The target is a YruB family glutaredoxin: MQHPKIQIYTTPSCPWCKKAKSYFRELGIDFKEIDVSKDQKAAEELVRKTHQMGVPVIQIGNQYVIGFDKNKIERLLGIN

The starting design is a 91-residue minibinder: GLSPDEREGLAQYLDHAAALFPKKLAPVARALSEVARVLEEGGSRRELRRAMRRFRRAERRYRKDPQFRRYFRAMMKNPEFRRLYDEVLND

The two are predicted to dock like this:
């Protein structure tokens, strides 16, 4: 089944980023990982769109989920 | 002061925040990383204030830069960082 575009903004050595990636892999859902420590345009977009500096940030379509908020992710994906 | 759990959480936050700063603001990123290091190593209150004063010098240098102002505003949403920043103001 088709799902919206998913991108995960991460940094190296981010435990909650690892948990978020594992969650999507377990569901069989493709995602793009964006390491903001290596991509300054992505880092600027993250701060501009979310008004905060924490990772992970999970983009689902045009929505941004701050942190690994499983309940919000599932609502946006239409599961559970 | 910050509790040990608050110090650990703030150090992790500051390391991640420093990674988001662009090259033109590198002195800010370096100062934040030093604060994070002092927090992680269990540094004294005096050592932490010294690291925060270095951050304040970097802040003063870039305070008119719009990108720095946006990042700084975002950082101040972290309540532990705001408390530490306010403590240095009262020195």
């Amino acid at each position: 089944m088709q799902h919206p575009k998913i991108q995960i903004y991460t940094t190296p050595s981010c435990p909650w980023c690892k948990k978020a990636k594992s969650y999507f892999r377990e569901l069989g859902i493709d995602f793009k990982e964006i390491d903001v420590s290596k991509d300054q345009k992505a880092a600027e977009e993250l701060v501009r769109k979310t008004h905060q500096m924490g990772v992970p940030v999970i983009q689902i379509g045009n929505q941004y989920v701050i942190g690994f908020d499983k309940n919000k992710i599932e609502r946006l994906l239409g599961i559970n | 002061g910050l509790s040990p759990d608050e110090r650990e959480g703030l150090a992790q936050y500051l390391d991640h925040a420093a990674a988001l700063f662009p090259k033109k603001l590198a002195p800010v990123a370096r100062a934040l990383s030093e604060v994070a290091r002092v927090l992680e190593e269990g540094g004294s209150r005096r050592e932490l204030r010294r690291a925060m004063r270095r951050f304040r010098r970097a802040e003063r240098r870039y305070r008119k830069d719009p990108q720095f102002r946006r990042y700084f505003r975002a950082m101040m949403k972290n309540p532990e960082f705001r408390r530490l920043y306010d403590e240095v103001l009262n020195d």

The site on the target combines a helical stretch (Gln40, Ala43, Glu44, Leu46, Val47 and Arg48) with loop residues (Thr11, Ser13, Cys14, Val36, Ser37 and His51 through Val55). All structures and effects on binding described here come from computation, not experiment.

Each step replaces binder residues in the reference, the best design so far. The first reference is the starting design, which has no reliably modelled position on the target.

## Step 1: Phe21Ser and Gln67Tyr

Phe21Ser with Gln67Tyr is predicted to diminish binding. A loop loses an aromatic ring and helix 4 gains one. Neither design docks convincingly, so contacts cannot explain the difference, and both replacements are dropped.

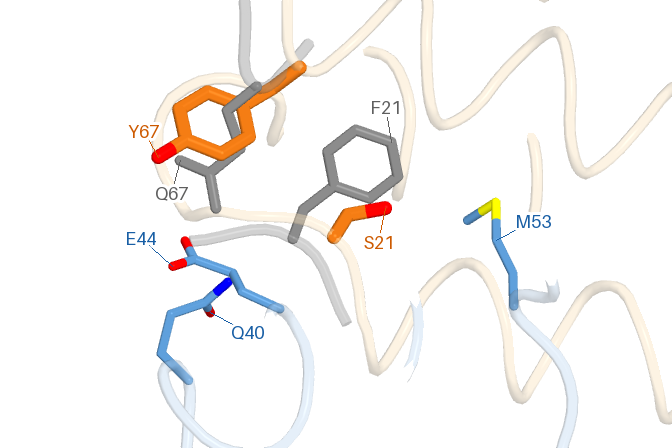
Gln67Tyr and Phe21Ser with target Gln40, Glu44 and Met53; in close-ups, old side chains are gray, new ones orange and target residues blue. Each close-up shows one of several predicted models, with close polar atoms joined by dashes; the description keeps to bonds found in a majority of the models.

## Step 2: Ala17Met and Pro22Asn

With Ala17Met and Pro22Asn, predicted binding is weaker. Helix 1 gains a longer side chain and the following loop loses a rigid proline. The binder's placement remains uncertain, leaving the cause unknown and the reference unchanged.

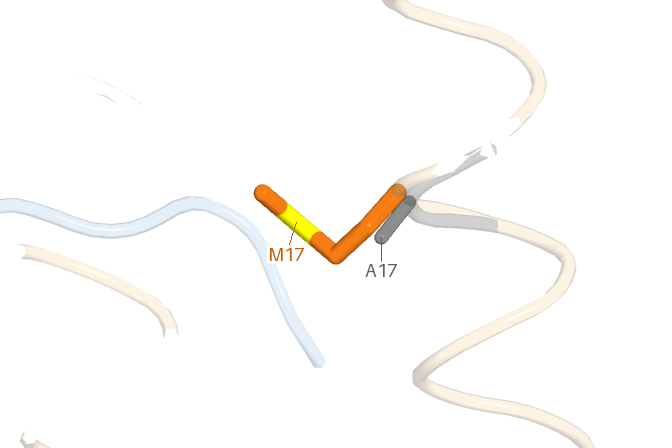
Ala17Met, with the old binder laid onto the new pose and no target residue close enough to draw.

## Step 3: Gln12Glu and Tyr71Leu

For Gln12Glu and Tyr71Leu, the predicted effect is negative. The pair adds a charge to helix 1 and removes an aromatic ring and hydroxyl from helix 4. There are still no dependable contacts to interpret, and neither replacement is kept.

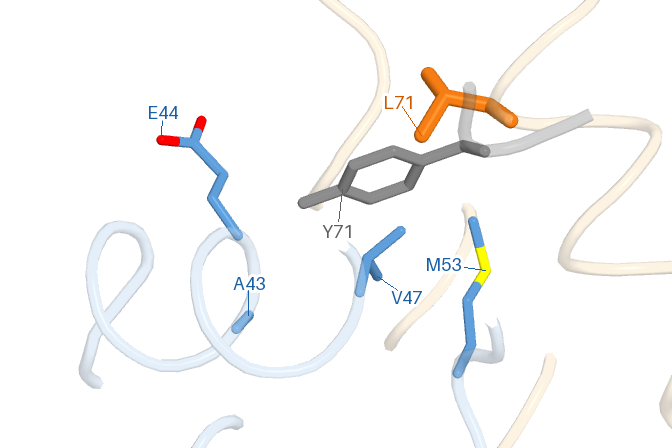
Tyr71Leu with target Ala43, Glu44, Val47 and Met53.

## Step 4: Phe21Tyr

Phe21Tyr is predicted to be neutral. The loop keeps its ring and gains a hydroxyl, but the binder still finds no settled position. Phe21 stays.

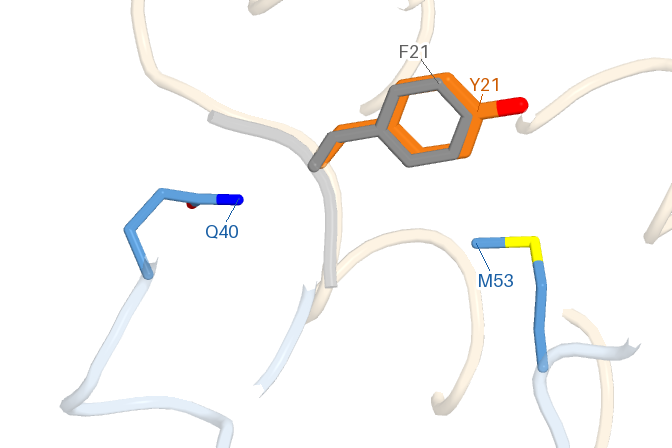
Phe21Tyr with target Gln40 and Met53.

## Step 5: Ala19Tyr and Phe21Arg

Together, Ala19Tyr and Phe21Arg are predicted to be deleterious. They add bulk to helix 1 and a positive charge to the loop. Docking is again too uncertain to show why, and the starting design remains the reference.

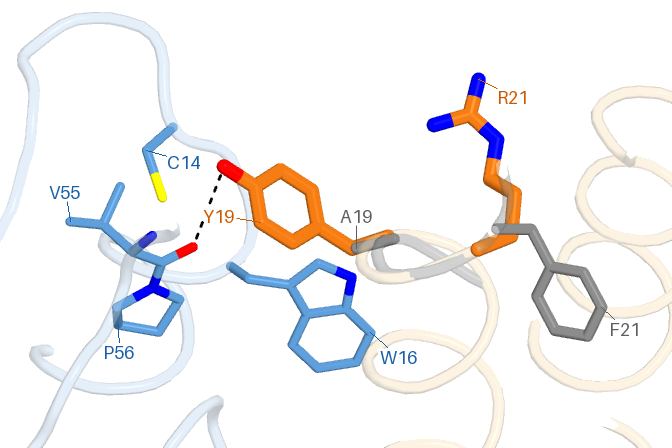
Ala19Tyr and Phe21Arg with target Cys14, Trp16, Val55 and Pro56, the old binder laid onto the new pose.

## Step 6: Leu20Phe and Leu25Met

Leu20Phe with Leu25Met is predicted to boost binding greatly. The binder now has a well-defined position, with Phe20 of helix 1 nestled among the target's Val36, Ala43, Leu46, Val47, Met53 and Val55. These nonpolar side chains form a pocket that suits a large hydrophobic ring.

Met25, in the loop, makes no consistent contact with the target. Phe20 is therefore the likelier cause, although this step cannot separate the two. Both enter the reference.

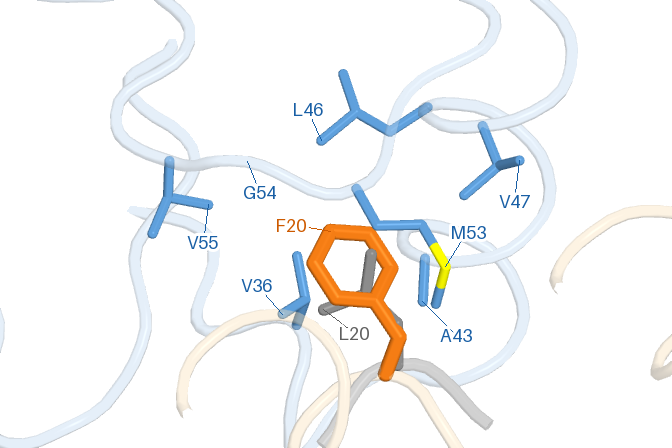
Leu20Phe with target Val36, Ala43, Leu46, Val47, Met53 and Val55.

## Step 7: Ala17Gly and Phe21Val

With Ala17Gly and Phe21Val, predicted binding is much weaker. In the reference, Ala17 and Phe21 both rest against the target's Met53; the variant no longer docks reliably. Shrinking both probably removes nonpolar cover from that methionine, and glycine may also loosen helix 1. The pair is discarded.

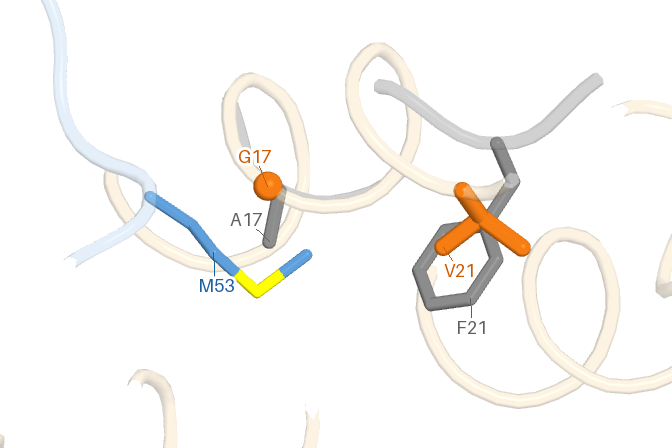
Phe21Val and Ala17Gly with target Met53.

## Step 8: Gln67Ile

For Gln67Ile, the predicted effect is positive. Gln67 in helix 4 touches the target's Glu44 and hydrogen-bonds to it, whereas isoleucine keeps the contact without the bond. Nearby, binder Arg70 now reaches target Arg48, and binder Tyr71 gains a hydrogen bond to target Gln40. Helix 4 may sit better as a whole, outweighing the lost bond. Ile67 is carried forward.

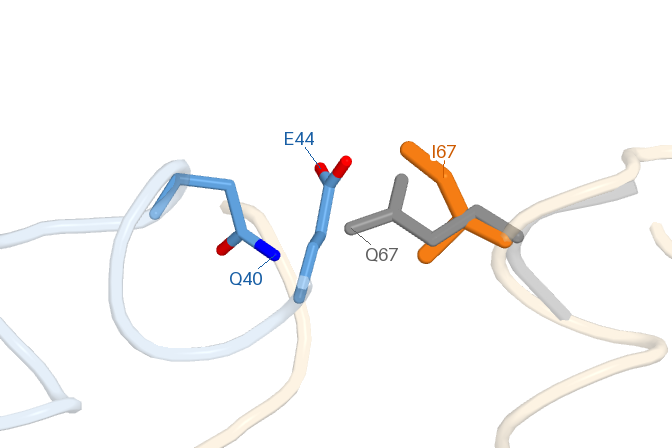
Gln67Ile with target Gln40 and Glu44.

## Step 9: Tyr71Phe and Met75Asn

Tyr71Phe with Met75Asn is predicted to diminish binding sharply. Tyr71 hydrogen-bonds to the target's Gln40 and Glu44 backbone and lies against its Glu44, Val47 and Met53. Met75, a turn further along helix 4, also touches that methionine.

The variant has no dependable placement. Phenylalanine lacks the hydrogen-bonding hydroxyl, and polar asparagine is a poor partner for methionine, so either could be responsible. The reference stands.

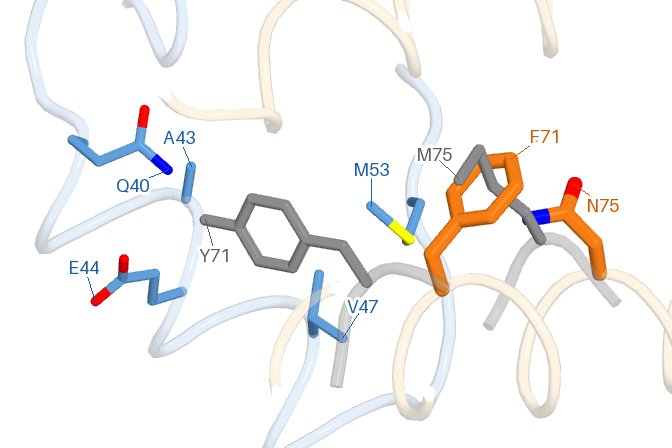
Tyr71Phe and Met75Asn with target Gln40, Glu44, Val47 and Met53.

## Step 10: Arg70Tyr and Lys77Arg

Arg70Tyr and Lys77Arg, both in helix 4, are predicted to be strongly deleterious together. Tyr70 meets the target's Val47 and Arg48, as Arg70 does, and Arg77 leans on target His51, which Lys77 only grazes. Binder Ala74, however, loses contact with target Gln52. The bulky ring might shift the helix, but the contacts hardly explain so large a decline. The variant is set aside.

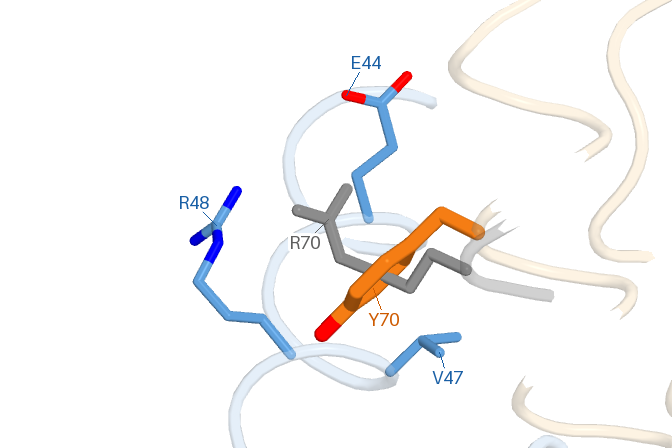
Arg70Tyr with target Glu44, Val47 and Arg48.

## Step 11: Tyr71Ala

With Tyr71Ala, predicted binding is far weaker. The binder loses its defined position through this replacement alone. Alanine can neither hydrogen-bond through its side chain nor span the target's Glu44, Val47 and Met53. Tyr71 appears to be an anchor and is retained, though the separate shares of ring and hydroxyl remain unknown.

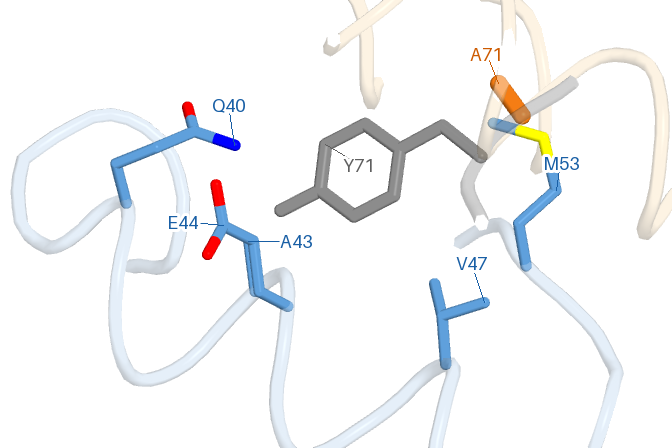
Tyr71Ala with target Gln40, Glu44, Val47 and Met53.

## Step 12: Ala17Glu and Arg70Lys

For Ala17Glu and Arg70Lys, the predicted effect is strongly negative. Ala17 touches target Met53 and Arg70 touches target Val47 and Arg48, but the variant cannot be placed reliably. Lysine preserves the charge at 70, while glutamate brings a new charge to a nonpolar contact. Glu17 is thus the more plausible cause, though it is not tested alone. Neither is kept.

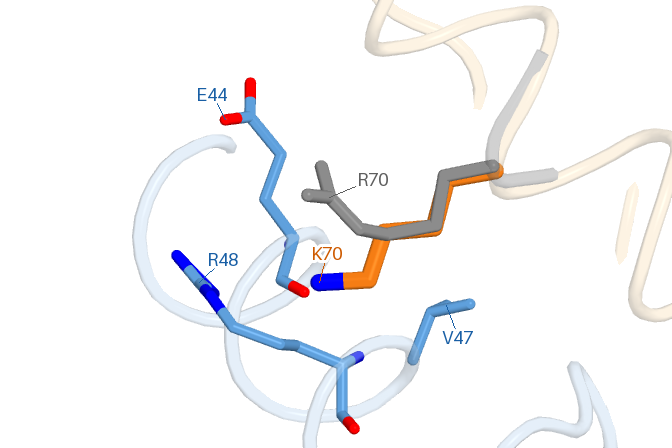
Arg70Lys with target Glu44, Val47 and Arg48, the variant laid onto the earlier design's pose.

## Step 13: Tyr13Asn and Phe20Leu

Tyr13Asn with Phe20Leu is predicted to diminish binding greatly. Tyr13 in helix 1 lies along the target's Met53 and Gly54 and hydrogen-bonds to the Met53 backbone; the shorter asparagine makes no lasting contact.

Leu20 keeps the backbone hydrogen bond to target Gln40 and still touches Val36, Ala43 and Met53, but no longer reaches the pocket's Leu46, Val47 and Val55. Binder Tyr71 also loses its bond to the target's Glu44 backbone. Both smaller side chains plausibly contribute, and the reference is unchanged.

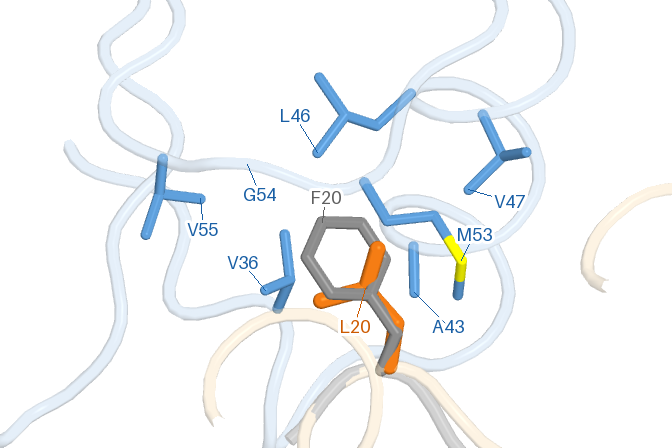
Phe20Leu with target Val36, Ala43, Leu46, Val47, Met53 and Val55.

## Step 14: Phe20Tyr

With Phe20Tyr, predicted binding is about the same. The ring occupies the same target pocket, giving up contact with Val55 while gaining a hydrogen bond to the Gly54 backbone. That bond may just repay the cost of burying a hydroxyl. Phe20 stays.

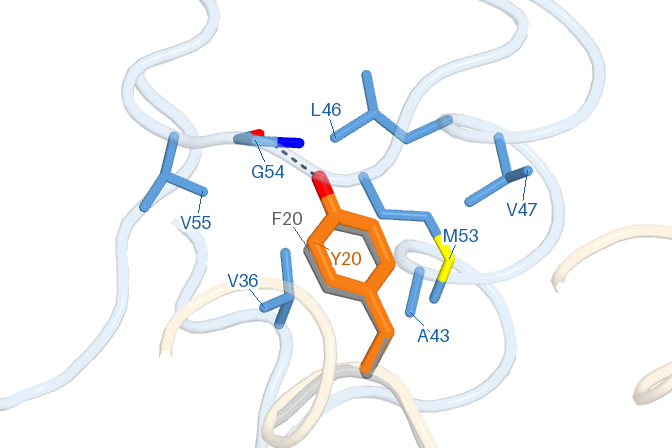
Phe20Tyr with target Val36, Ala43, Leu46, Val47, Met53, Gly54 and Val55.

## Step 15: Arg70Leu and Lys77Arg

Arg70Leu and Lys77Arg are predicted to be beneficial together. Leu70 keeps the contacts with target Val47 and Arg48 and adds Glu44, while Arg77 again rests against target His51. The gain comes despite binder Tyr71 losing its bond to the target's Glu44 backbone.

Step 10 differs only at position 70, so the predictions clearly prefer leucine to tyrosine there. A compact, uncharged side chain probably fits well against the target's valine and the hydrocarbon portions of its charged neighbors. Arg77's own contribution is unresolved, and both replacements join the reference.

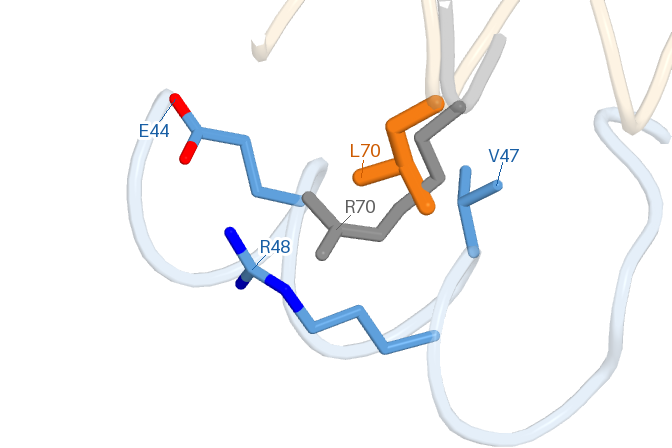
Arg70Leu with target Glu44, Val47 and Arg48.

## Step 16: His16Leu and Met75Trp

For His16Leu and Met75Trp, the predicted effect is strongly negative. His16 in helix 1 touches target Val55, whereas Leu16 touches Gly54 instead. Trp75 still meets target Met53, but binder Phe21 loses that contact, and binder Tyr13 parts from target Gly54. Tryptophan may crowd the methionine, or leucine may shift helix 1. Both are dropped.

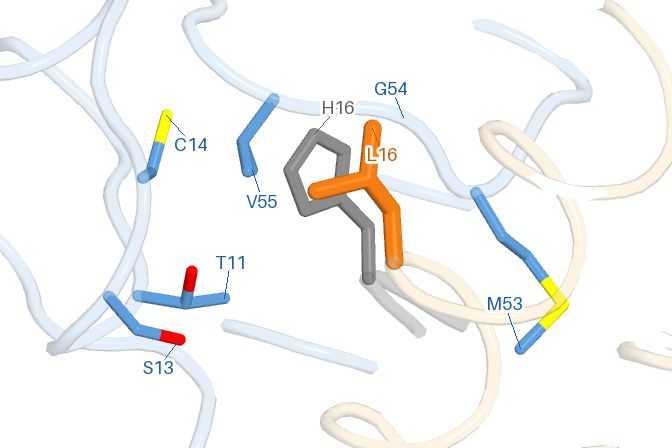
His16Leu with target Thr11, Ser13, Cys14, Met53, Gly54 and Val55.

## Step 17: Pro22Glu

Pro22Glu is predicted to be highly deleterious. Pro22 sits against the target's Gln40, while glutamate loses that contact and only brushes target Ser37. Proline also restricts the backbone, so it may hold the loop just after Phe20 in a useful shape. Pro22 stays.

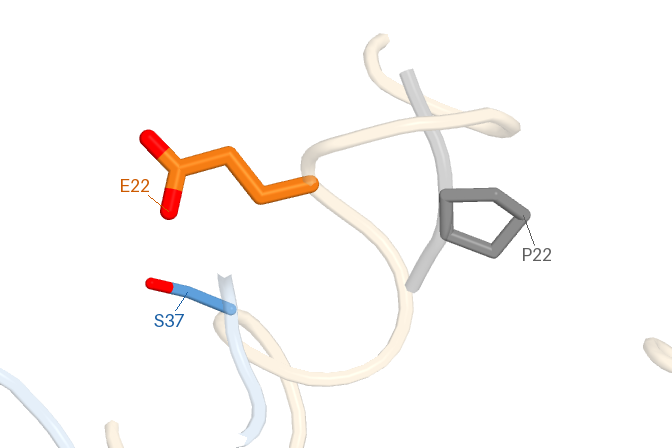
Pro22Glu with target Ser37, the old binder laid onto the new pose.

The best design overall comes from step 15 and carries Leu20Phe, Leu25Met, Gln67Ile, Arg70Leu and Lys77Arg. Its interface is confidently modelled, and its predicted binding is much stronger than that of the start.

Its sequence is: GLSPDEREGLAQYLDHAAAFFPKKMAPVARALSEVARVLEEGGSRRELRRAMRRFRRAERRYRKDPIFRLYFRAMMRNPEFRRLYDEVLND

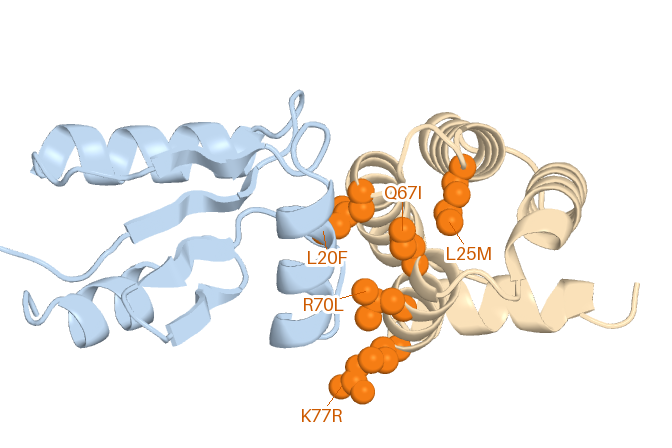
The final complex, with the target pale blue, the binder pale orange and side chains that differ from the start as orange spheres.

For this target, the predictions favor an aromatic ring, phenylalanine or tyrosine, at binder position 20 to fill the hydrophobic pocket. They also favor surrounding target Met53 with binder Tyr13, Ala17, Phe21, Tyr71, Ala74 and Met75. The tyrosines combine packing with hydrogen bonds, Tyr13 to the target's Met53 backbone and Tyr71 to its Gln40. Along the target helix, they prefer aliphatic Ile67 and Leu70, with Pro22 against target Gln40. At the edges, binder His16 meets target Val55 and binder Arg77 meets target His51.

The predictions argue against alanine at 71, glutamate at 22 and tyrosine at 70. With less certainty, because the evidence comes from paired replacements, they also disfavor leucine at 16 or 20, and shrinking, charging or crowding the side chains around target Met53.